# Designing a minibinder against a DUF2971 domain-containing protein

A phenylalanine, its ring offering a broad nonpolar surface among several aspartates, marked the binding site on this target, a DUF2971 domain-containing protein from Pseudomonadota.

Target sequence: MWKIYRENSHDLGFVLANLFSQSIDIREFNLWIDRVILQMPIDETPHYVFDLIDFNQGLCHIYKIIGFAPNSDLSEAEKNALTGIAFARNINLYEPDMTKAEALKALEENPHILDRYRLFFPFIEIDQTNVF

Starting minibinder, 93 residues: MKKISKEELESMGVDPKEFEEALKIARESDDPEEIEEAALWLIEKAEEAKENGVFNGLILLKAIYAAALPKNRKKLRKILKEFFQELKEAEKQ

Folding the sequences together gives this model.
Amino acid sequence: MWKIYRENSHDLGFVLANLFSQSIDIREFNLWIDRVILQMPIDETPHYVFDLIDFNQGLCHIYKIIGFAPNSDLSEAEKNALTGIAFARNINLYEPDMTKAEALKALEENPHILDRYRLFFPFIEIDQTNVF
Amino acid sequence: MKKISKEELESMGVDPKEFEEALKIARESDDPEEIEEAALWLIEKAEEAKENGVFNGLILLKAIYAAALPKNRKKLRKILKEFFQELKEAEKQ
Repeated sequence: MWKIYRENSHDLGFVLANLFSQSIDIREFNLWIDRVILQMPIDETPHYVFDLIDFNQGLCHIYKIIGFAPNSDLSEAEKNALTGIAFARNINLYEPDMTKAEALKALEENPHILDRYRLFFPFIEIDQTNVF
Repeated sequence: MKKISKEELESMGVDPKEFEEALKIARESDDPEEIEEAALWLIEKAEEAKENGVFNGLILLKAIYAAALPKNRKKLRKILKEFFQELKEAEKQ
């Protein structure tokens, strides 16, 4: 059961945190939306999920579609770990707010973030030599 | 994933044998047009039942979508999104 509701949004919040940290891109976000649609009963799936199918707009529009602000419940250190994943994937980050060394250290110190990332995005391969 | 029972299909106005044929097409066909036609036909049958027809069509379309080869899902995503808009319009009544 994905936590994707106004009253319980921790999973959606985690996915959006990845998207804004650039550890996943729009295509990979859409693959996760596919997972939600495939895994959840239609009557348990919030209507906004269907509006997000093949989302290709600027990221500033995503909250308007969702209709609420999801809560990732991530600390700043945990969000920095997401930036670490982006560096580990060799993503050419747009306007990074920390160095690669700083971000990878945050990832090393928060290994549960990498574990959760792998559970959410099993379709993404991360080169083992780029982490820990 | 929960499978749609024979009784559920019959309550939707859909012959279970025809539904299984559409699933087979979705699993095995390399032709996106053939898969699209199978999906649209089942949706039409669900809508003819009238009561909850749009919602039932969405359930069937999701089952076809899940069964389809990943390479063939692009057209089905378009149909899924469009059919959900139809559900939203029906709910405005």

All structures, and all verdicts on whether binding rose, fell or held, were computed rather than measured.

In the starting model, the binder's fourth helix lay against the target from Asp34 to Asp43, a stretch that included the hydrophobic Leu38 and Ile42. Its fifth helix met target His47, Phe50, Asp51, Ile53 and Asp54. Every substitution below was made in the binder.

## 1. Tyr65 to Asn, Lys81 to Trp

This variant ranked far worse than the starting design and had no reliable bound model. Tyr65 had hydrogen-bonded to target Asp34 and rested on Leu38, while Lys81 had bonded to the backbone of target Ile53. Asparagine may have lacked the reach, and tryptophan the flexible amine, but their effects could not be separated.

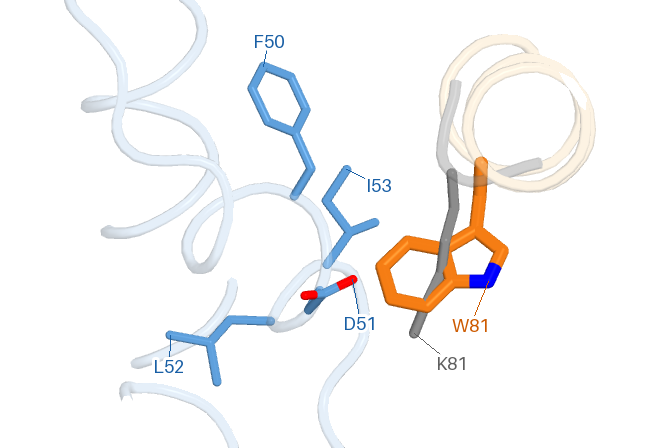
Lys81 to Trp, overlaid on the earlier pose near target Phe50, Asp51 and Ile53, with the old side chain gray, the new one orange and the target's residues blue. These views use one predicted model apiece and draw its polar contacts as dashes; the discussion ignores those that don't recur across predictions.

## 2. Phe55 to Gly, Glu91 to Gly

With these glycines the design ranked far worse, and its placement became uncertain. Phe55, on helix 4, had covered target Ile42 and Asp43, whereas Glu91, on helix 5, only grazed target His47. Lost packing was a plausible cause, as was glycine's tendency to destabilize helices.

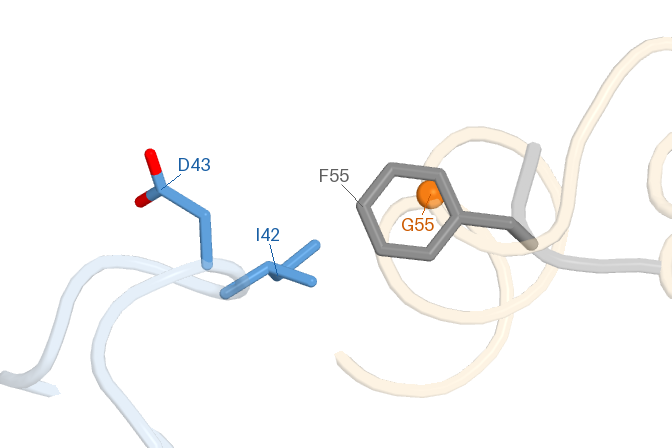
Phe55 to Gly, beside target Ile42 and Asp43.

## 3. Lys62 to Ala, Arg77 to Thr

The pair ranked far worse, giving no convincing complex. From helix 4, Lys62 had hydrogen-bonded to the backbone of target Ile37 and Met40 while lying across Leu38 and Ile42. From helix 5, Arg77 had formed a salt bridge with target Asp54. The short, uncharged replacements probably could not reproduce those interactions.

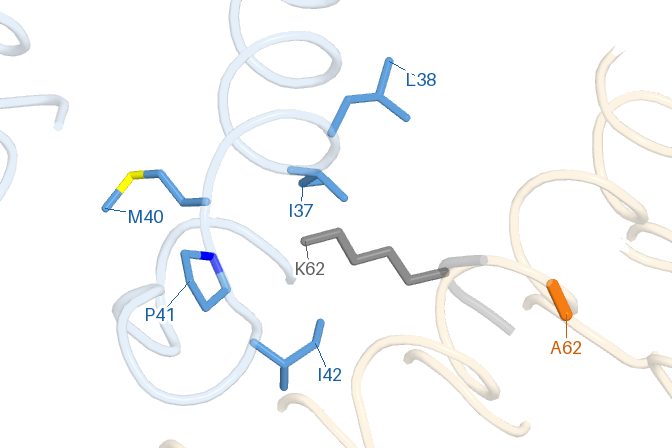
Lys62 to Ala, overlaid on the earlier pose, with target Ile37, Leu38, Met40 and Ile42.

## 4. Tyr65 to Trp, Ala66 to Leu, Arg77 to Lys, Lys81 to Val

Together these ranked far worse, and no dependable pose emerged. Position 65 stayed aromatic and 77 stayed positive, but their shapes changed opposite target Asp34 and Asp54. Leucine added bulk near target Leu38, and valine had no side-chain donor for the backbone of target Ile53. Any of these could have contributed.

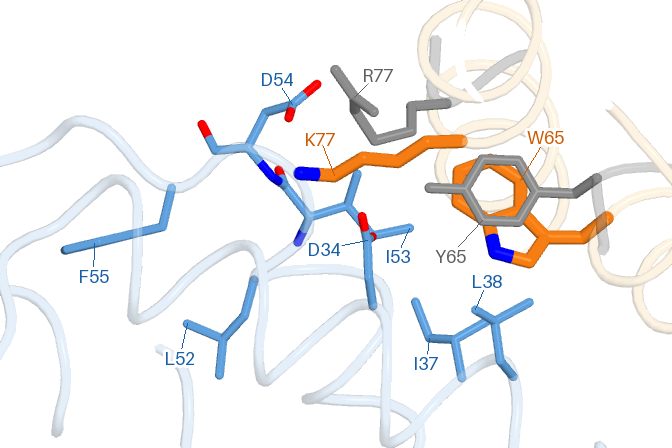
Arg77 to Lys and Tyr65 to Trp, overlaid on the earlier pose, with target Asp34, Leu38, Ile53 and Asp54.

## 5. Pro32 to Glu, Phe84 to Tyr

This variant ranked better and became the best design so far. On helix 5, Tyr84 kept the ring's packing against target His47 and Phe50 and added a hydrogen bond to His47. Nearby, binder Lys81 gained packing and a backbone hydrogen bond with target Asp51. Position 32, on helix 3, had no lasting target contact before or after, so tyrosine's hydroxyl was the likelier contributor, though it was not tested alone.

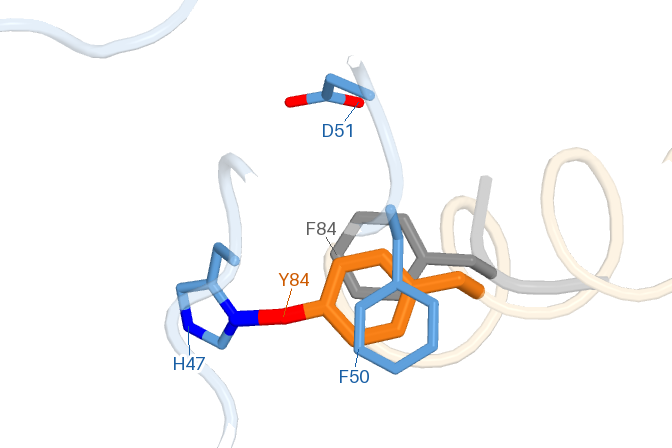
Phe84 to Tyr, with target His47, Phe50 and Asp51.

## 6. Ile64 to Leu, Lys81 to Ser

Against variant 5, this pair ranked far worse and could not be placed reliably. Ile64 had made no persistent contact, but Lys81 had reached the backbone of target Asp51 and Ile53. Serine can donate a hydrogen bond, yet it was probably too short to span that gap.

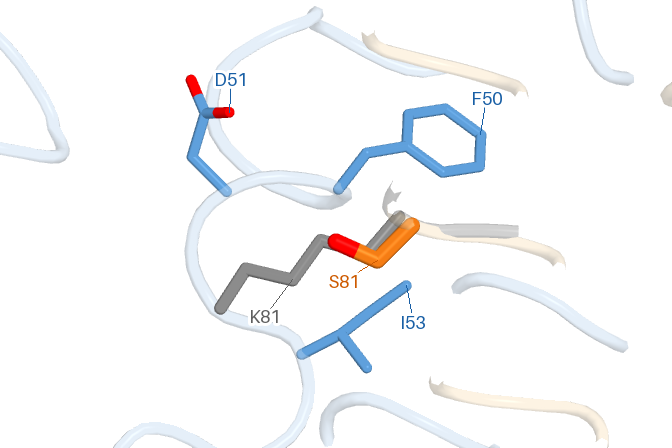
Lys81 to Ser, near target Phe50, Asp51 and Ile53.

## 7. Phe55 to Glu, Tyr84 to Leu

The result ranked far worse, with no trustworthy bound arrangement. Glutamate put a negative charge where a ring had met the target's nonpolar Ile42 and acidic Asp43, a likely mismatch with both. Leucine meanwhile removed the ring and hydroxyl that had engaged target His47.

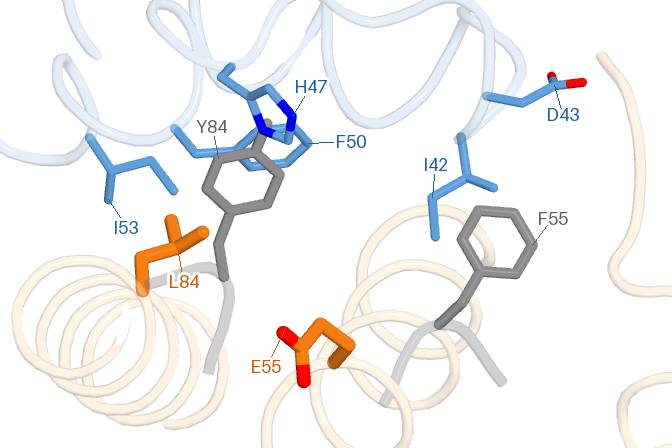
Tyr84 to Leu and Phe55 to Glu, with target Ile42, Asp43, His47 and Phe50.

## 8. Gly13 to Glu, Phe19 to Tyr, Phe55 to Glu, Tyr84 to Leu

This set also ranked far worse than variant 5. It repeated the previous substitutions and added changes in a loop and in helix 2, at positions without stable target contact. The additions did not restore a credible complex, presumably because the same interface problems remained.

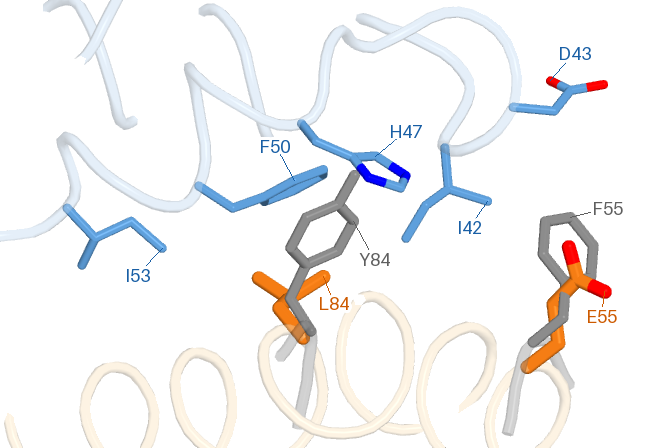
Tyr84 to Leu and Phe55 to Glu, shown against target Ile42, Asp43, His47 and Phe50.

## 9. Met1 to Phe, Lys81 to Asn

These substitutions ranked far worse and left the pose unresolved. Met1 had no consistent contact in the best design so far, which pointed toward position 81. Like serine, asparagine was polar but lacked the length and charge that lysine had brought to the backbone of target Asp51 and Ile53.

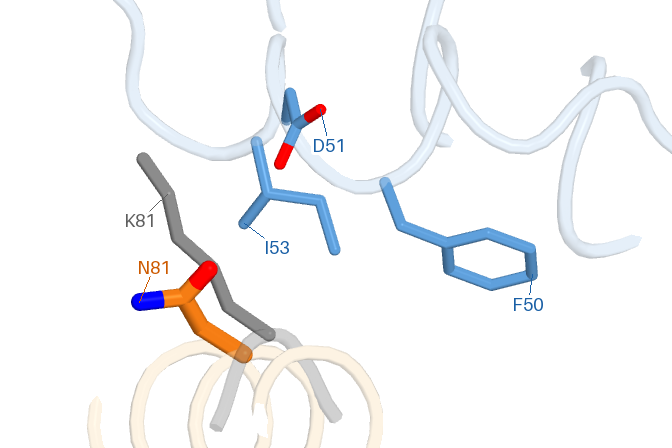
Lys81 to Asn, beside target Phe50, Asp51 and Ile53.

## 10. Glu32 to Pro, Ile79 to Leu, Tyr84 to Ala, Glu91 to Arg

This combination ranked far better than variant 5 and was carried forward whole. Where Glu91 had only brushed target His47, Arg91 formed a salt bridge with target Asp43, a charge reversal suited to an acidic surface. Ala84 gave up target His47 but still touched Phe50. Neither Leu79 nor the restored Pro32 held a target contact.

Elsewhere, binder Ile59 settled onto target Ile42, Arg77 onto target Asp54, and Lys88 onto target His47. Target Asp51 lost its hydrogen bond from Gln85 and its salt bridge with Lys88. The new charge pair and the repacking may have outweighed those losses, but no single substitution could be credited.

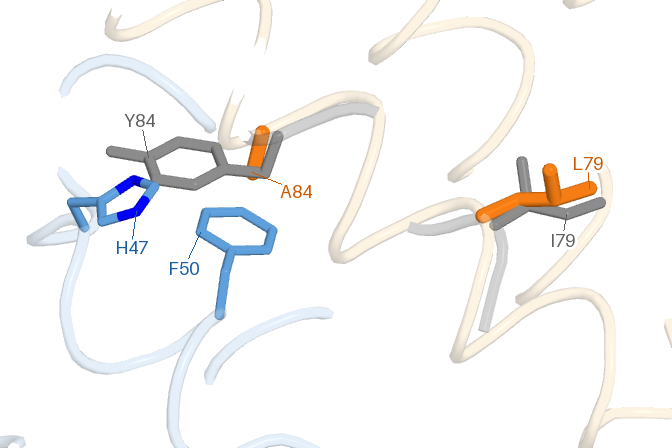
Tyr84 to Ala and Ile79 to Leu, with target His47 and Phe50.

## 11. Lys81 to Val, Arg91 to His

Compared with variant 10, this one ranked far worse. Neither new residue kept hold of the target: Val81 lost the contacts with Asp51 and Ile53, and His91 lost the salt bridge to Asp43. Binder Met1 also left target Leu38. Shorter, largely neutral side chains apparently could not secure helix 5 in the same way.

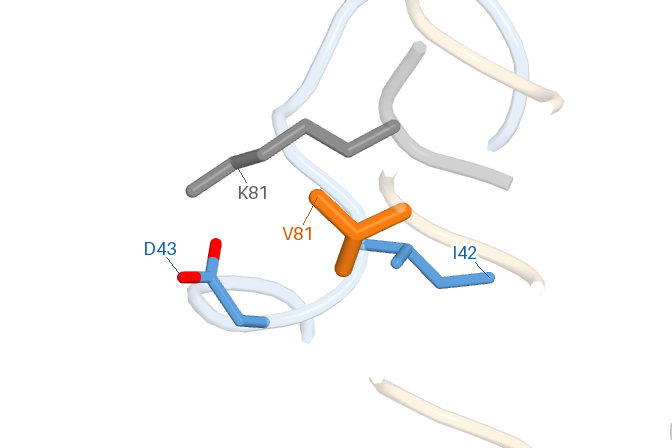
Lys81 to Val, with the earlier binder overlaid on the new pose and target Ile42 and Asp43 drawn.

## 12. Leu58 to Phe, Tyr65 to Thr, Ala84 to Ile, Arg91 to Glu

The variant ranked far worse and had no clear binding mode. It enlarged the residues facing target Ile42 and Phe50, removed the tyrosine bonded to target Asp34, and put an acid in place of target Asp43's positive partner. Crowding, lost contacts and repulsion were all possible causes.

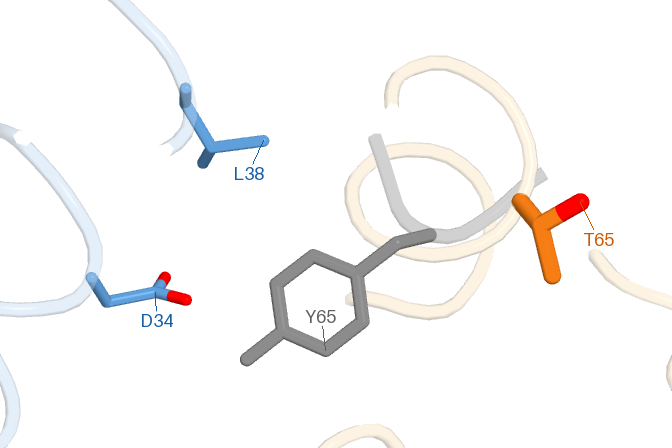
Tyr65 to Thr, overlaid on the earlier pose, with target Asp34 and Leu38.

## 13. Lys62 to Tyr, Tyr65 to Lys

Swapping these helix 4 residues ranked far worse, without a dependable complex. Lysine at 65 might in principle have paired with target Asp34, but the swap moved the amine away from the backbone of target Ile37 and Met40. The exact placement of each group seemed to matter.

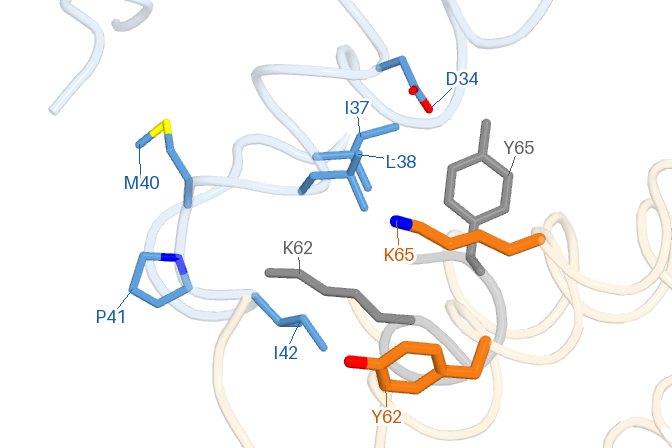
Tyr65 to Lys and Lys62 to Tyr, overlaid on the earlier pose, with target Asp34, Ile37, Leu38 and Met40.

## 14. Lys62 to Arg, Tyr65 to Pro

Here too the design ranked far worse and its pose was uncertain. Proline removed the side chain that had met target Asp34 and Leu38, and it may have distorted helix 4. Arginine kept the charge at 62, but whether its broader tip would have fitted remained unknown.

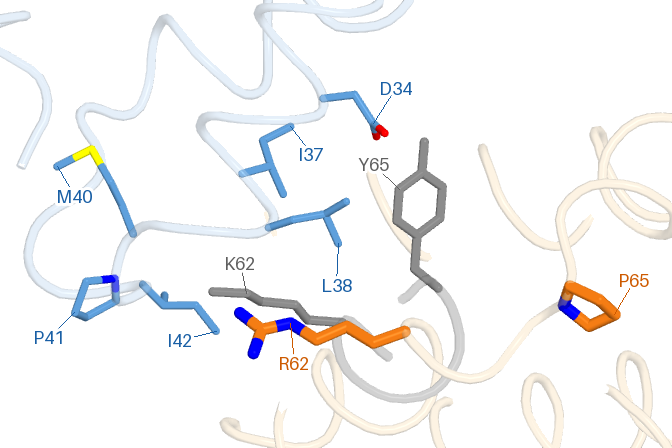
Lys62 to Arg and Tyr65 to Pro, overlaid on the earlier pose, with target Asp34, Ile37, Leu38 and Met40.

## 15. Phe55 to His, Ala66 to Trp

This pair ranked far worse, yielding no reliable placement. Histidine offered a more polar ring to target Ile42, and tryptophan introduced great bulk where alanine had just skimmed target Leu38. Poorer hydrophobic packing, a clash or both could have been responsible.

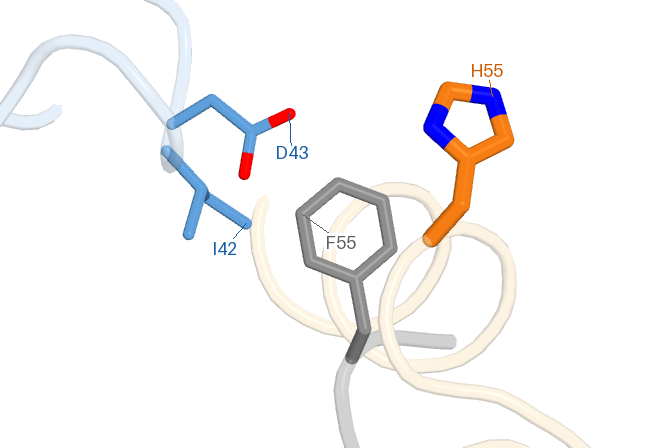
Phe55 to His, overlaid on the earlier pose, with target Ile42 and Asp43.

## 16. Ser5 to Lys, Ala84 to Leu

The design ranked far worse and lacked a convincing pose. Ser5 lay in a loop without regular target contact, while Ala84 had touched target Phe50. Size alone was a poor explanation, since larger rings had fitted at 84 in earlier designs. Leucine's branched shape may have been unsuitable, though an effect of Lys5 was not excluded.

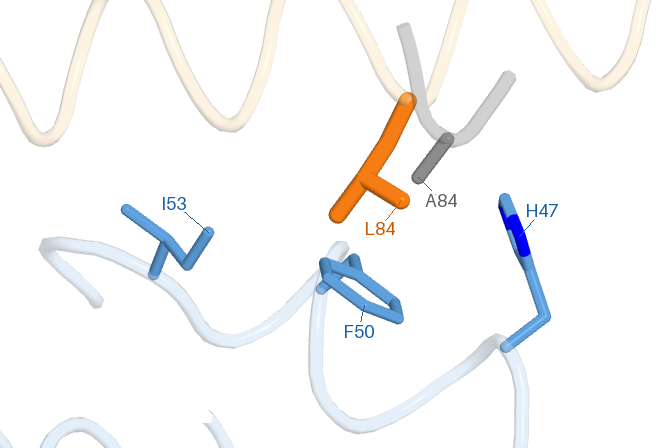
Ala84 to Leu, overlaid on the earlier pose, with target His47, Phe50 and Ile53.

## 17. Phe55 to Leu, Arg73 to Gln

This variant ranked better than variant 10, and both substitutions were kept. Leu55 lay against target Ile42 and Asp43 as phenylalanine had, suggesting that a nonpolar side chain sufficed without a ring. On helix 5, Gln73 gave up arginine's salt bridge to target Asp34. The contacts did not explain the improvement.

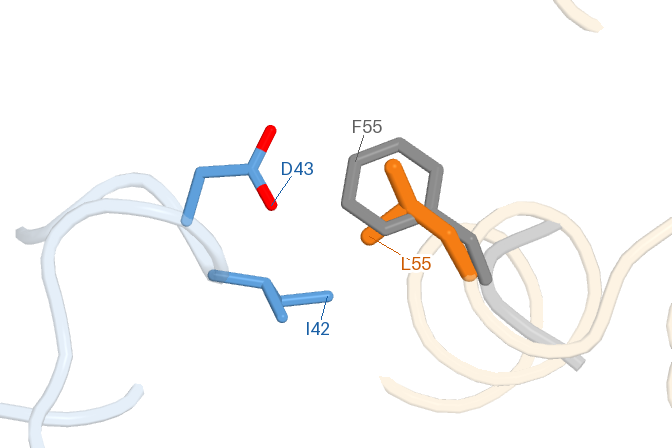
Phe55 to Leu, beside target Ile42 and Asp43.

## The resulting design

Variant 17 was the best overall and ranked far better than the start. Its net substitutions were Phe55 to Leu, Arg73 to Gln, Ile79 to Leu, Phe84 to Ala and Glu91 to Arg.

Final sequence: MKKISKEELESMGVDPKEFEEALKIARESDDPEEIEEAALWLIEKAEEAKENGVLNGLILLKAIYAAALPKNQKKLRKLLKEFAQELKEARKQ

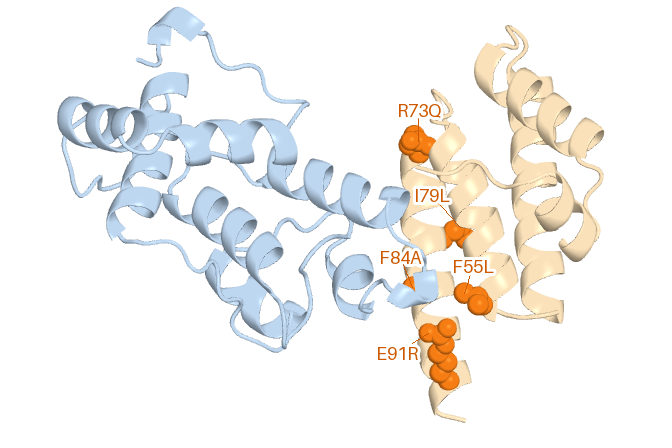
The whole final complex, with the target pale blue, the binder pale orange and the side chains that differ from the start as orange spheres.

## What this target wants from a binder

On helix 4, the predictions favored nonpolar cover for target Ile42, supplied by Leu55, Leu58 and Ile59. They also favored keeping Lys62 to bond to the backbone of target Ile37 and Met40, and Tyr65 to engage target Asp34 and Leu38.

On helix 5, they favored long, positive side chains: Arg77 for target Asp54, Lys81 for the backbone of target Ile53, and Arg91 for target Asp43. Alanine served at 84, against target Phe50, with binder Gln85 and Lys88 meeting target His47. Not every salt bridge was needed, since those from positions 73 and 88 disappeared in variants that ranked better.

The predictions disfavored variants that replaced Lys62, Tyr65, Arg77 or Lys81, put glycine or a polar residue at 55, added bulk at 66, or placed leucine or isoleucine at 84. Because substitutions always came in groups, each of these preferences remained an inference.